Interviewer: The target is an Exiguobacterium protein containing an RNA polymerase alpha subunit C-terminal domain: MQKRAETDLFLVLAKPAQRALSEHGVTTLQMLETYREDELLQWHGIGPSSIPKLRQLLAEQGLTFHT

The starting binder is a nanobody, numbered sequentially along its chain: QVQLQESGGGLEQPGGSLRLSCATSGVTVSTYNMGWYRQAPGKQRELVATFLRIGLTGYADFVEGRFTISRDNAKNTVYLQMNGLRPEDTAVYYCHALKLLRGSSDADEYWGQGTQVTVSS

Predicted complex (target, then binder):
């Protein structure tokens, strides 16, 4: 149930971004720590507006993108 | 004791409007991720809208710009303004409060009892 609730957090992203995360198998916030921000920007559907939102979601859990 | 109490449901005509309220006690809404879910008979419960603790909002595709979630911290209440109602919006609407704990292993989760929304065909 908690993992389902994590993917529900992605609802704050635009639909193309939600689809991009799903297509790359991202089902938890912790998985995003293995990607750099510029890596995500290369995914179809991930635009610049998605990154600040994802950064906020990660920071709420003490997580960050890969540097 | 935590309580989420929905109100504002009822019978409406297609194209009409309803405003759902979720009055909360025992929690402070500004510290939870708040949301509205709905469930029609014979269907799975589905997320309608969310208002995250940090202020970000999101809507399911089927909302199509017709609904607006909002939070009033002073009244400890979350709202769902529903405009352009359609018969397929007929469902029980549930208020939902979630606080994810650090580490993602535990969460505080609460549900309201639901309010019926019926849109005539």
């Amino acid at each position: 149930m908690q993992k389902r609730a994590e993917t529900d957090l992605f609802l704050v992203l635009a639909k193309p971004a939600q689809r991009a995360l799903s297509e790359h198998g991202v089902t938890t916030l912790q998985m995003l720590e293995t990607y750099r921000e510029d890596e995500l920007l290369q995914w179809h559907g991930i635009g610049p507006s998605s990154i600040p939102k994802l950064r906020q979601l990660l920071a709420e859990q003490g997580l960050t993108f890969h540097t | 004791q935590v309580q989420l109490q929905e109100s504002g449901g009822g019978l409406e005509q297609p194209g009409g409007s309803l405003r759902l309220s979720c009055a909360t006690s025992g929690v402070t809404v500004s510290t939870y991720n708040m949301g509205w879910y709905r469930q029609a008979p014979g269907k799975q419960r589905e997320l309608v809208a969310t208002f995250l603790r940090i202020g970000l909002t999101g809507y399911a595709d089927f909302v199509e710009g017709r609904f607006t979630i909002s939070r009033d911290n002073a009244k400890n209440t979350v709202y769902l303004q529903m405009n352009g109602l359609r018969p397929e919006d007929t469902a029980v609407y549930y208020c939902h409060a979630l606080k994810l704990l650090r580490g993602s292993s535990d969460a505080d989760e609460y549900w309201g009892q639901g309010t019926q929304v019926t849109v005539s065909s």

Where do they meet?

Designer: On a largely helical surface. Binder L47, T50, L52 and L56 cover the target's hydrophobic L9, L11 and V12. Around them, binder Y37 hydrogen-bonds to target D8, while binder R53 and D61 form salt bridges with target E60 and K15. All structures and changes in binding here come from computation, not measurement.

Interviewer: What does G58→Y/S105→N/D106→H do?

Designer: It is predicted to be severely damaging, leaving no reliable pose. Binder G58 in CDR2 lies beside target L11 and V12, where a ring may not fit, though the CDR3 substitutions near target Q2 could also contribute.

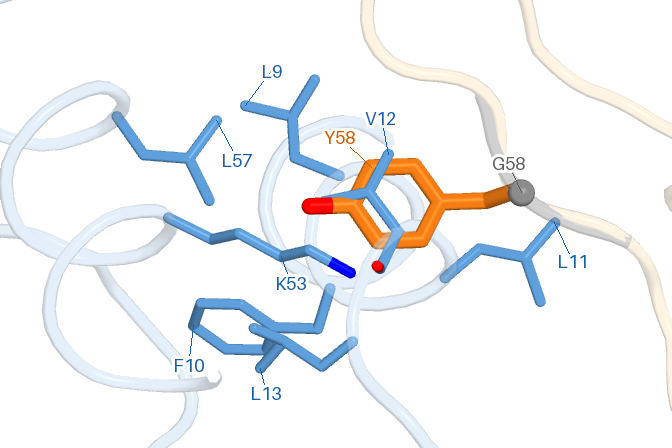
G58→Y is overlaid on the parent's pose near target L11 and V12, with the old residue gray, the new orange and the target blue. In every panel, a dashed line is a polar contact in that particular model; some don't hold up in repeat predictions, and the text doesn't count them.

Interviewer: And L56→R/T57→L/Y59→P, all in CDR2?

Designer: That is computed to be very unfavorable, with no credible complex. Binder L56 rests against target V12 and K53, so arginine might face charge repulsion. Proline could also distort the backbone.

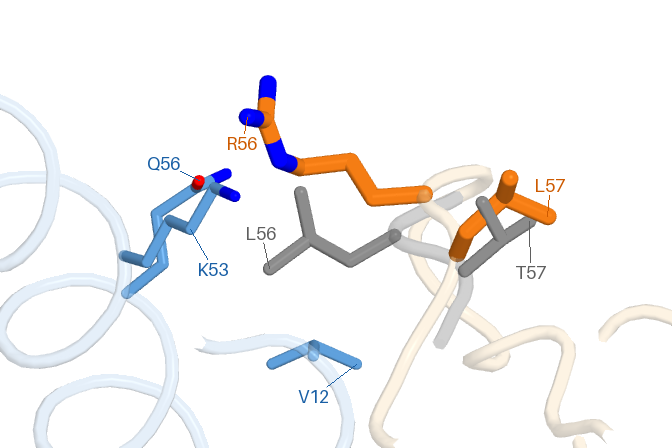
L56→R and T57→L are overlaid on the parent's pose near target V12, K53 and Q56.

Interviewer: What about L56→Y alone?

Designer: It is predicted to be highly beneficial, and this design becomes the parent. Tyrosine keeps target V12 and K53 as partners, its ring plausibly covering valine and the lysine's hydrocarbon stem better. Elsewhere, binder N33 gains a hydrogen bond to target E60, and binder L52 and L98 reach target L57 and L9, respectively.

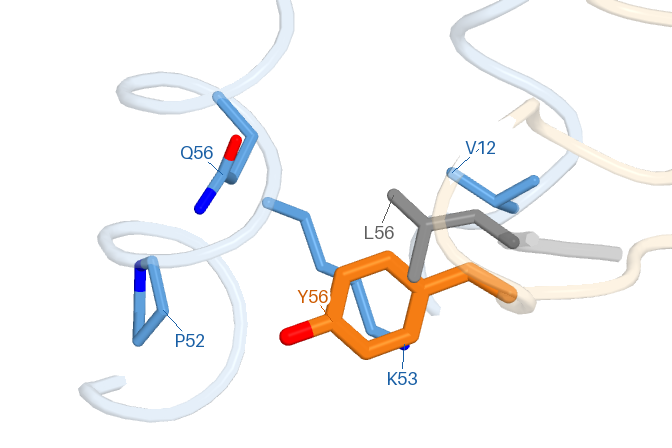
L56→Y is shown with target V12, P52, K53 and Q56.

Interviewer: How does Y56→W/S105→Y fare?

Designer: The pair is predicted to be very harmful. Tryptophan adds target Q56, and binder L100 reaches target E6, but position 105 trades hydrogen bonds with target Q2 for contact with Q30. Binder N33 loses target E60, and binder L52 loses target L9 and L57. Either larger ring might unseat the nanobody.

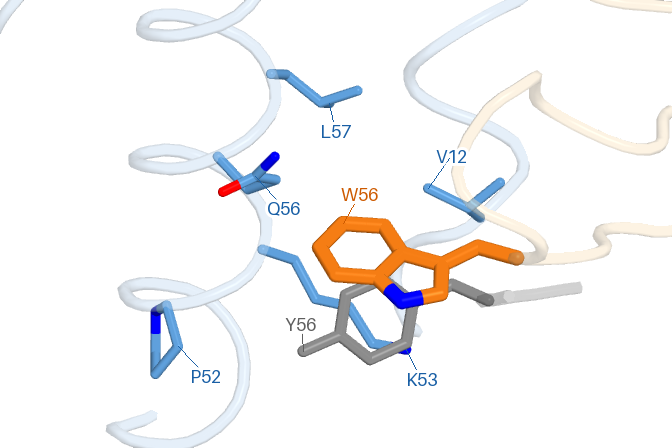
Y56→W is shown with target V12, K53 and Q56.

Interviewer: And Y56→K/T57→I/R102→P?

Designer: This design is predicted to be strongly deleterious and has no dependable pose. Lysine replaces the ring with a positive charge near target K53, while proline may constrain CDR3 where binder R102 meets target Q61 and G62.

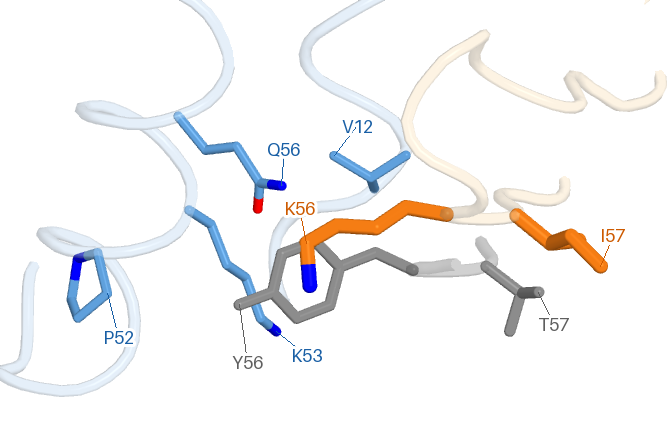
Y56→K and T57→I are shown near target V12 and K53.

Interviewer: What comes of R102→V/D106→G in CDR3?

Designer: It is predicted to be advantageous, so both carry forward. Valine keeps target Q61 but drops G62, position 106 still only grazes Q61, and binder L100 gains target E6. Shedding long or charged side chains may let the loop settle, though neither substitution is isolated.

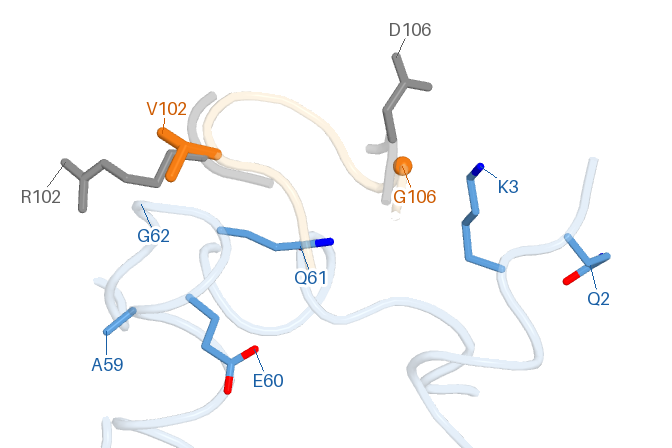
R102→V and D106→G are shown with target Q2, Q61 and G62.

Interviewer: What about R53→K/Y59→F/A107→S?

Designer: The prediction is neutral, and the parent stays. Lysine preserves the salt bridge to target E60 and adds packing there, while position 59 loses its backbone hydrogen bond to target K15. Position 107 has no stable partner either way.

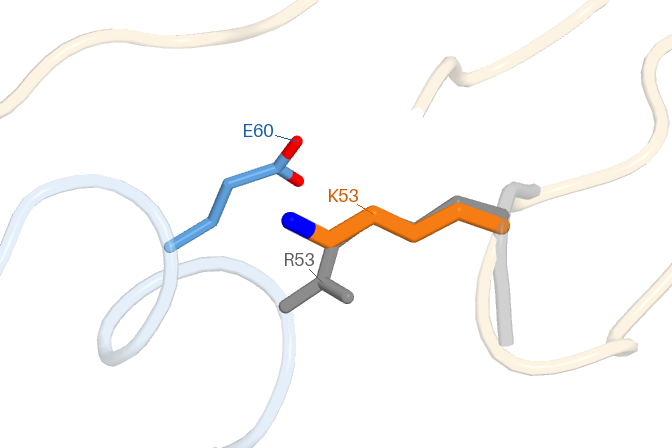
R53→K is shown with target E60.

Interviewer: And L52→Y/G58→L/L101→V?

Designer: They are computed to be highly unfavorable, with no convincing pose. Binder L52 nestles among target L9, V12 and L57, where tyrosine may be too large, and leucine at 58 may crowd the same patch. Binder L101 only brushes target E60 and Q61.

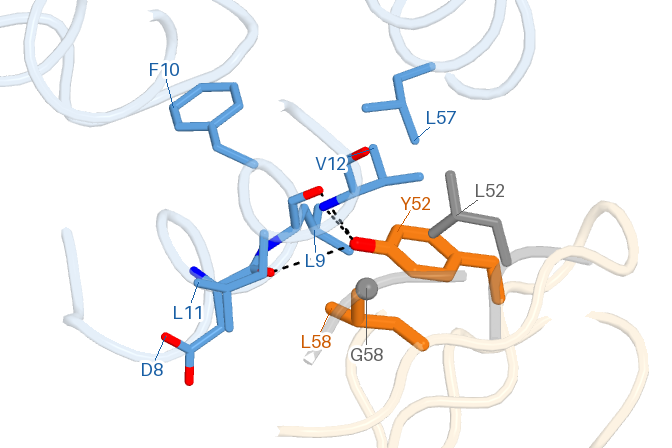
L52→Y and G58→L are shown with target L9, L11, V12 and L57.

Interviewer: How about T57→I/S105→W?

Designer: That is predicted to be harmful. Isoleucine, like threonine, hardly reaches target V12, while tryptophan gives up the serine's contact with target K3. The added hydrophobic surface apparently finds nothing to cover.

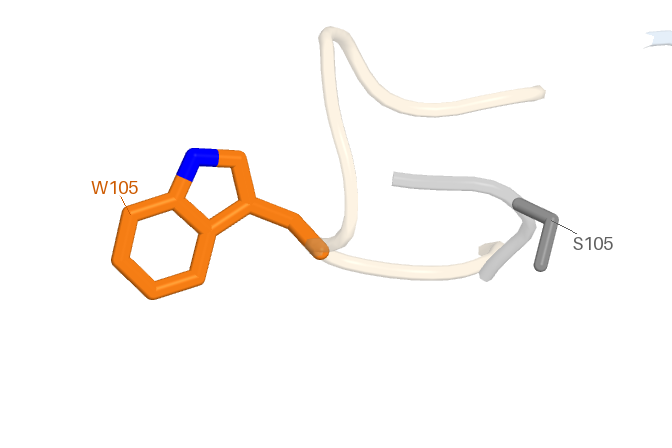
S105→W is shown with the old binder overlaid on the new pose and no target residue near enough to draw.

Interviewer: What does the framework-adjacent CDR2 substitution T50→A do?

Designer: It is predicted to be deleterious. Threonine sits against target L11, whereas alanine only skims L11 and V12, and binder L100 loses target L9. The smaller side chain probably leaves the interface underfilled.

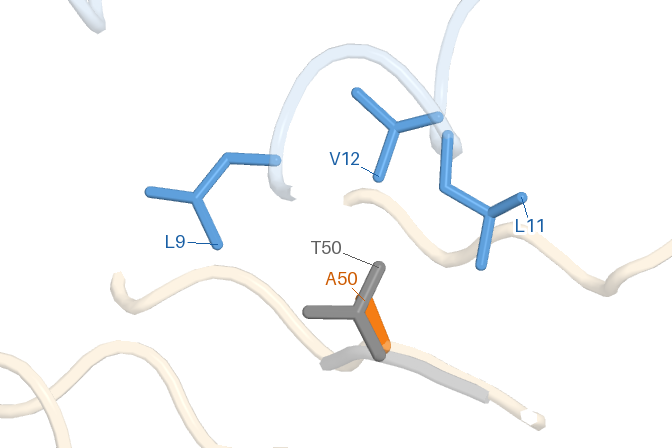
T50→A is shown with target L9, L11 and V12.

Interviewer: And N33→H/R53→N/S104→E?

Designer: The combination is predicted to be tolerated, without displacing the parent. Histidine in CDR1 keeps target L9 and the E60 hydrogen bond, adding packing against E60. Asparagine replaces the salt bridge with a hydrogen bond, so E60 seems to accept neutral donors. Binder positions 103 and 104 lose their backbone bonds to target Q61, and binder L52 loses target L57.

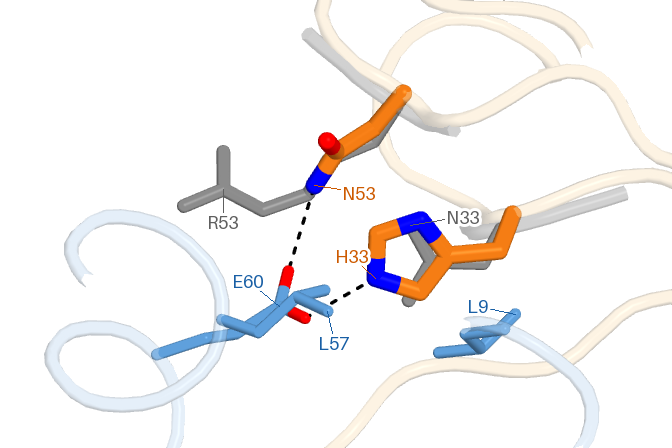
N33→H and R53→N are shown with target L9, L57 and E60.

Interviewer: What about L98→V/S104→A?

Designer: It is predicted to be very damaging, and no trustworthy pose emerges. Binder L98 contacts target A5 and L9, which valine may be too short to reach. Alanine could in principle retain S104's backbone bond to target Q61, so I suspect position 98, without proof.

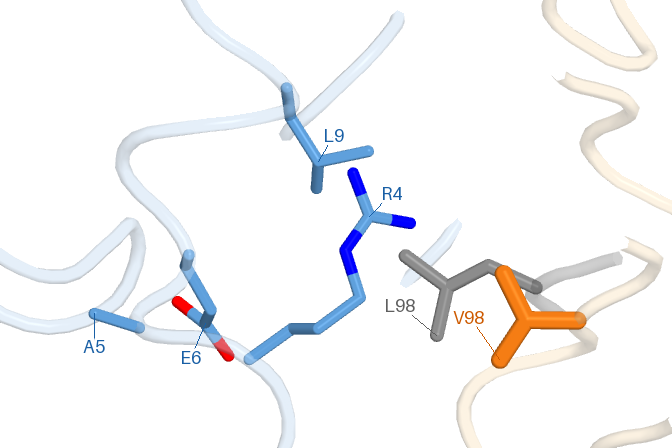
L98→V is shown with target A5, E6 and L9.

Interviewer: And S104→Y by itself?

Designer: That is computed to be unfavorable. The backbone hydrogen bond to target Q61 gives way to a glancing contact. Glutamate also loses that bond in a neutral design, so its loss may not be the whole explanation.

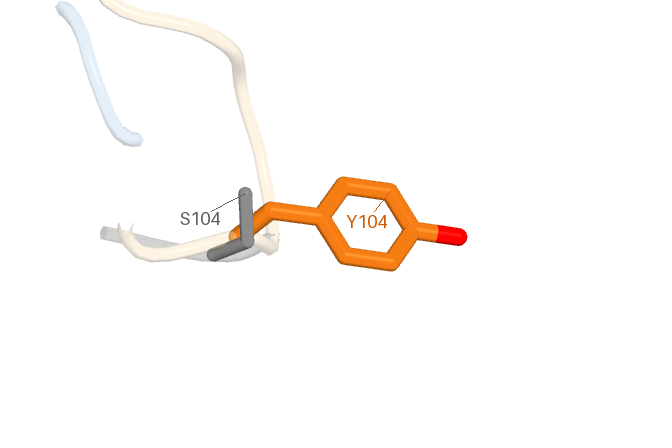
S104→Y is shown with no target residue near enough to draw.

Interviewer: What happens with G58→I?

Designer: It is predicted to be severely deleterious, with no reliable complex. This isolates position 58: glycine probably leaves essential room beside target L11 and V12, which also fits the tyrosine and leucine designs.

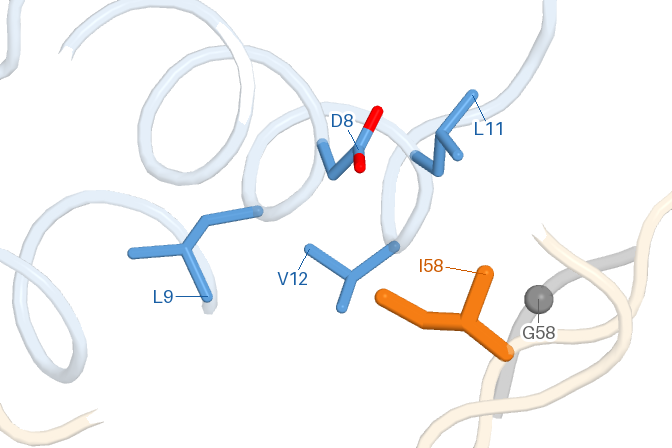
G58→I is shown with target D8, L9, L11 and V12.

Interviewer: How does R53→K/I54→T/Y59→F fare?

Designer: It is predicted to be helpful and becomes the parent. Lysine keeps the salt bridge and adds packing against target E60, threonine retains target Q56, and F59 keeps the backbone bond to target K15. The other two substitutions were neutral alongside A107→S, which points tentatively to threonine as a better match for polar Q56.

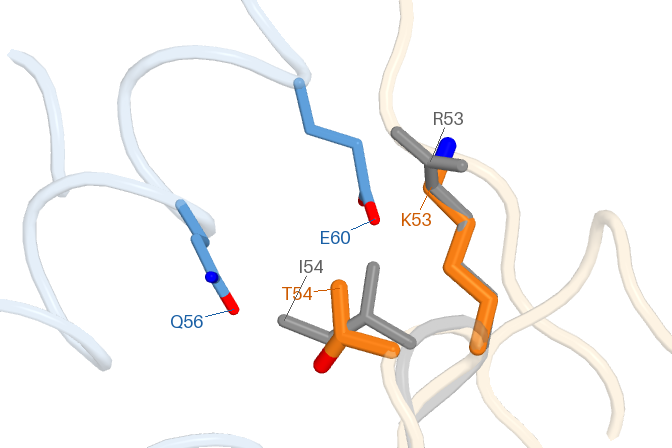
R53→K and I54→T are shown with target Q56 and E60.

Interviewer: And T28→L/A107→S/D108→Y?

Designer: These are predicted to be harmless but bring no gain, so they are not kept. Binder positions 28 and 108 have no lasting target contact before or after, and 107 loses only a faint one with target Q2.

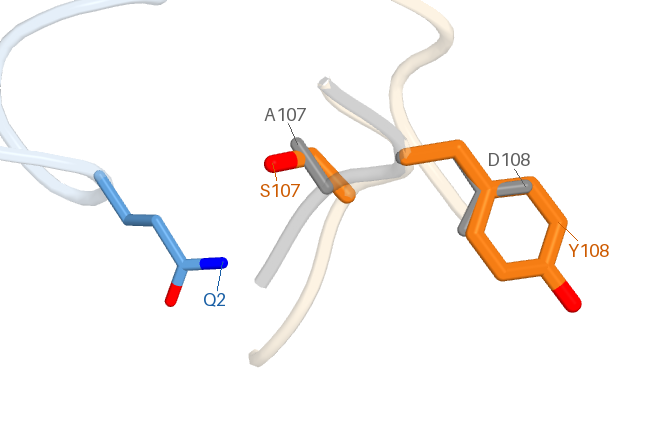
A107→S and D108→Y are shown with target Q2.

Interviewer: What about L100→F/L101→R/G103→R?

Designer: The prediction is strongly unfavorable. Phenylalanine keeps the leucine's partners and adds target L29, but R101 has no steady partner and R103 loses glycine's backbone bond to target Q61. Binder L98 loses target L9, and binder V102 loses Q61. The added bulk may displace CDR3.

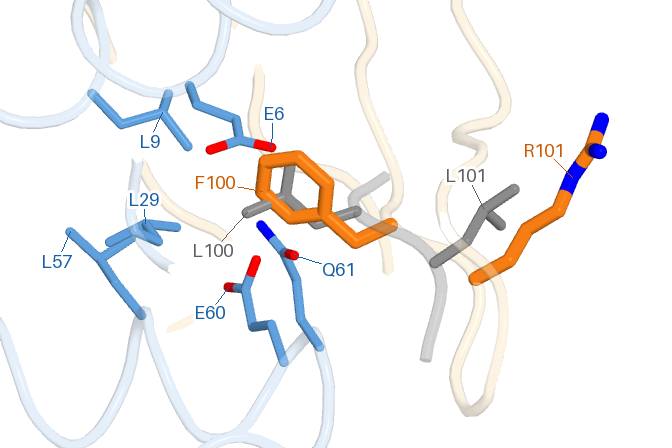
L100→F and L101→R are shown with target E6, L9, L29, E60 and Q61.

Interviewer: And L52→F/L98→R/L100→R?

Designer: That design is predicted to be highly damaging and lacks a credible pose. All three binder leucines touch target L9. Arginines would bring charge onto this hydrophobic spot, and phenylalanine may overfill position 52.

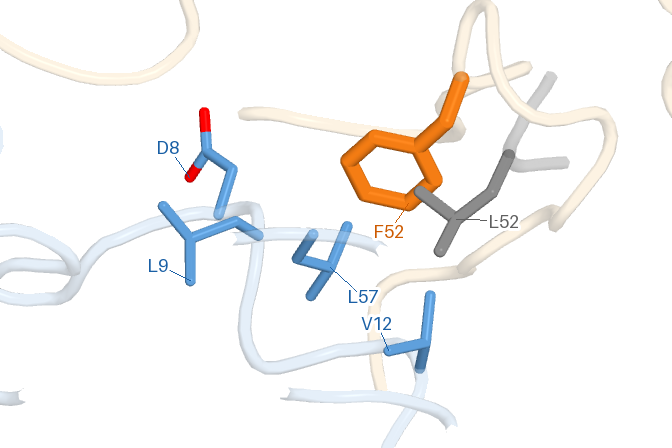
L52→F is shown with target L9, V12 and L57.

Interviewer: What does A107→S do alone?

Designer: It is predicted to be neutral, and the parent stands. Only the marginal contact with target Q2 disappears, suggesting this position matters little.

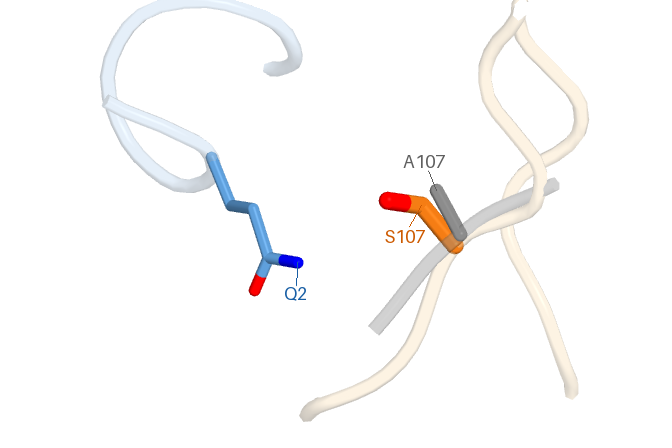
A107→S is shown with target Q2.

Interviewer: Which design is best overall?

Designer: The one carrying R53→K/I54→T/L56→Y/Y59→F/R102→V/D106→G, with a confidently modelled interface and far better predicted binding than the start: QVQLQESGGGLEQPGGSLRLSCATSGVTVSTYNMGWYRQAPGKQRELVATFLKTGYTGFADFVEGRFTISRDNAKNTVYLQMNGLRPEDTAVYYCHALKLLVGSSGADEYWGQGTQVTVSS

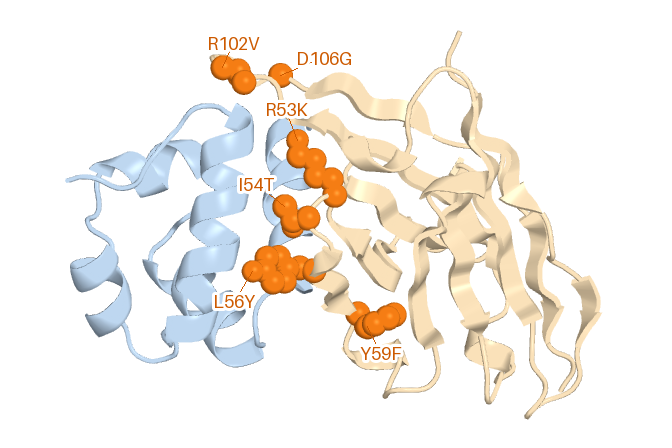
The final complex shows the target in pale blue, the binder in pale orange and side chains differing from the start as orange spheres.

Interviewer: So what does this target want from a binder?

Designer: The predictions favor close hydrophobic cover of target L9, L11 and V12, with leucines at binder 47, 52, 98 and 100, threonine at 50 and glycine at 58. Tyrosine at binder 56, against target V12 and K53, is the clearest single gain.

Around that core, they favor hydrogen-bond donors at binder 33 and 53 for target E60, and perhaps threonine at 54 for target Q56. Binder Y37 and D61 pair with target D8 and K15 throughout the comparison of start and finish, though neither is varied. Near target Q61, they favor compact CDR3 residues such as V102, G103 and S104.

They disfavor bulk at binder 58, alanine at 50 and tyrosine at 104. Less certainly, since these come in combinations, they disfavor rings at 52 or 105, a shorter side chain at 98, and positive charge at 56, 98 or 100.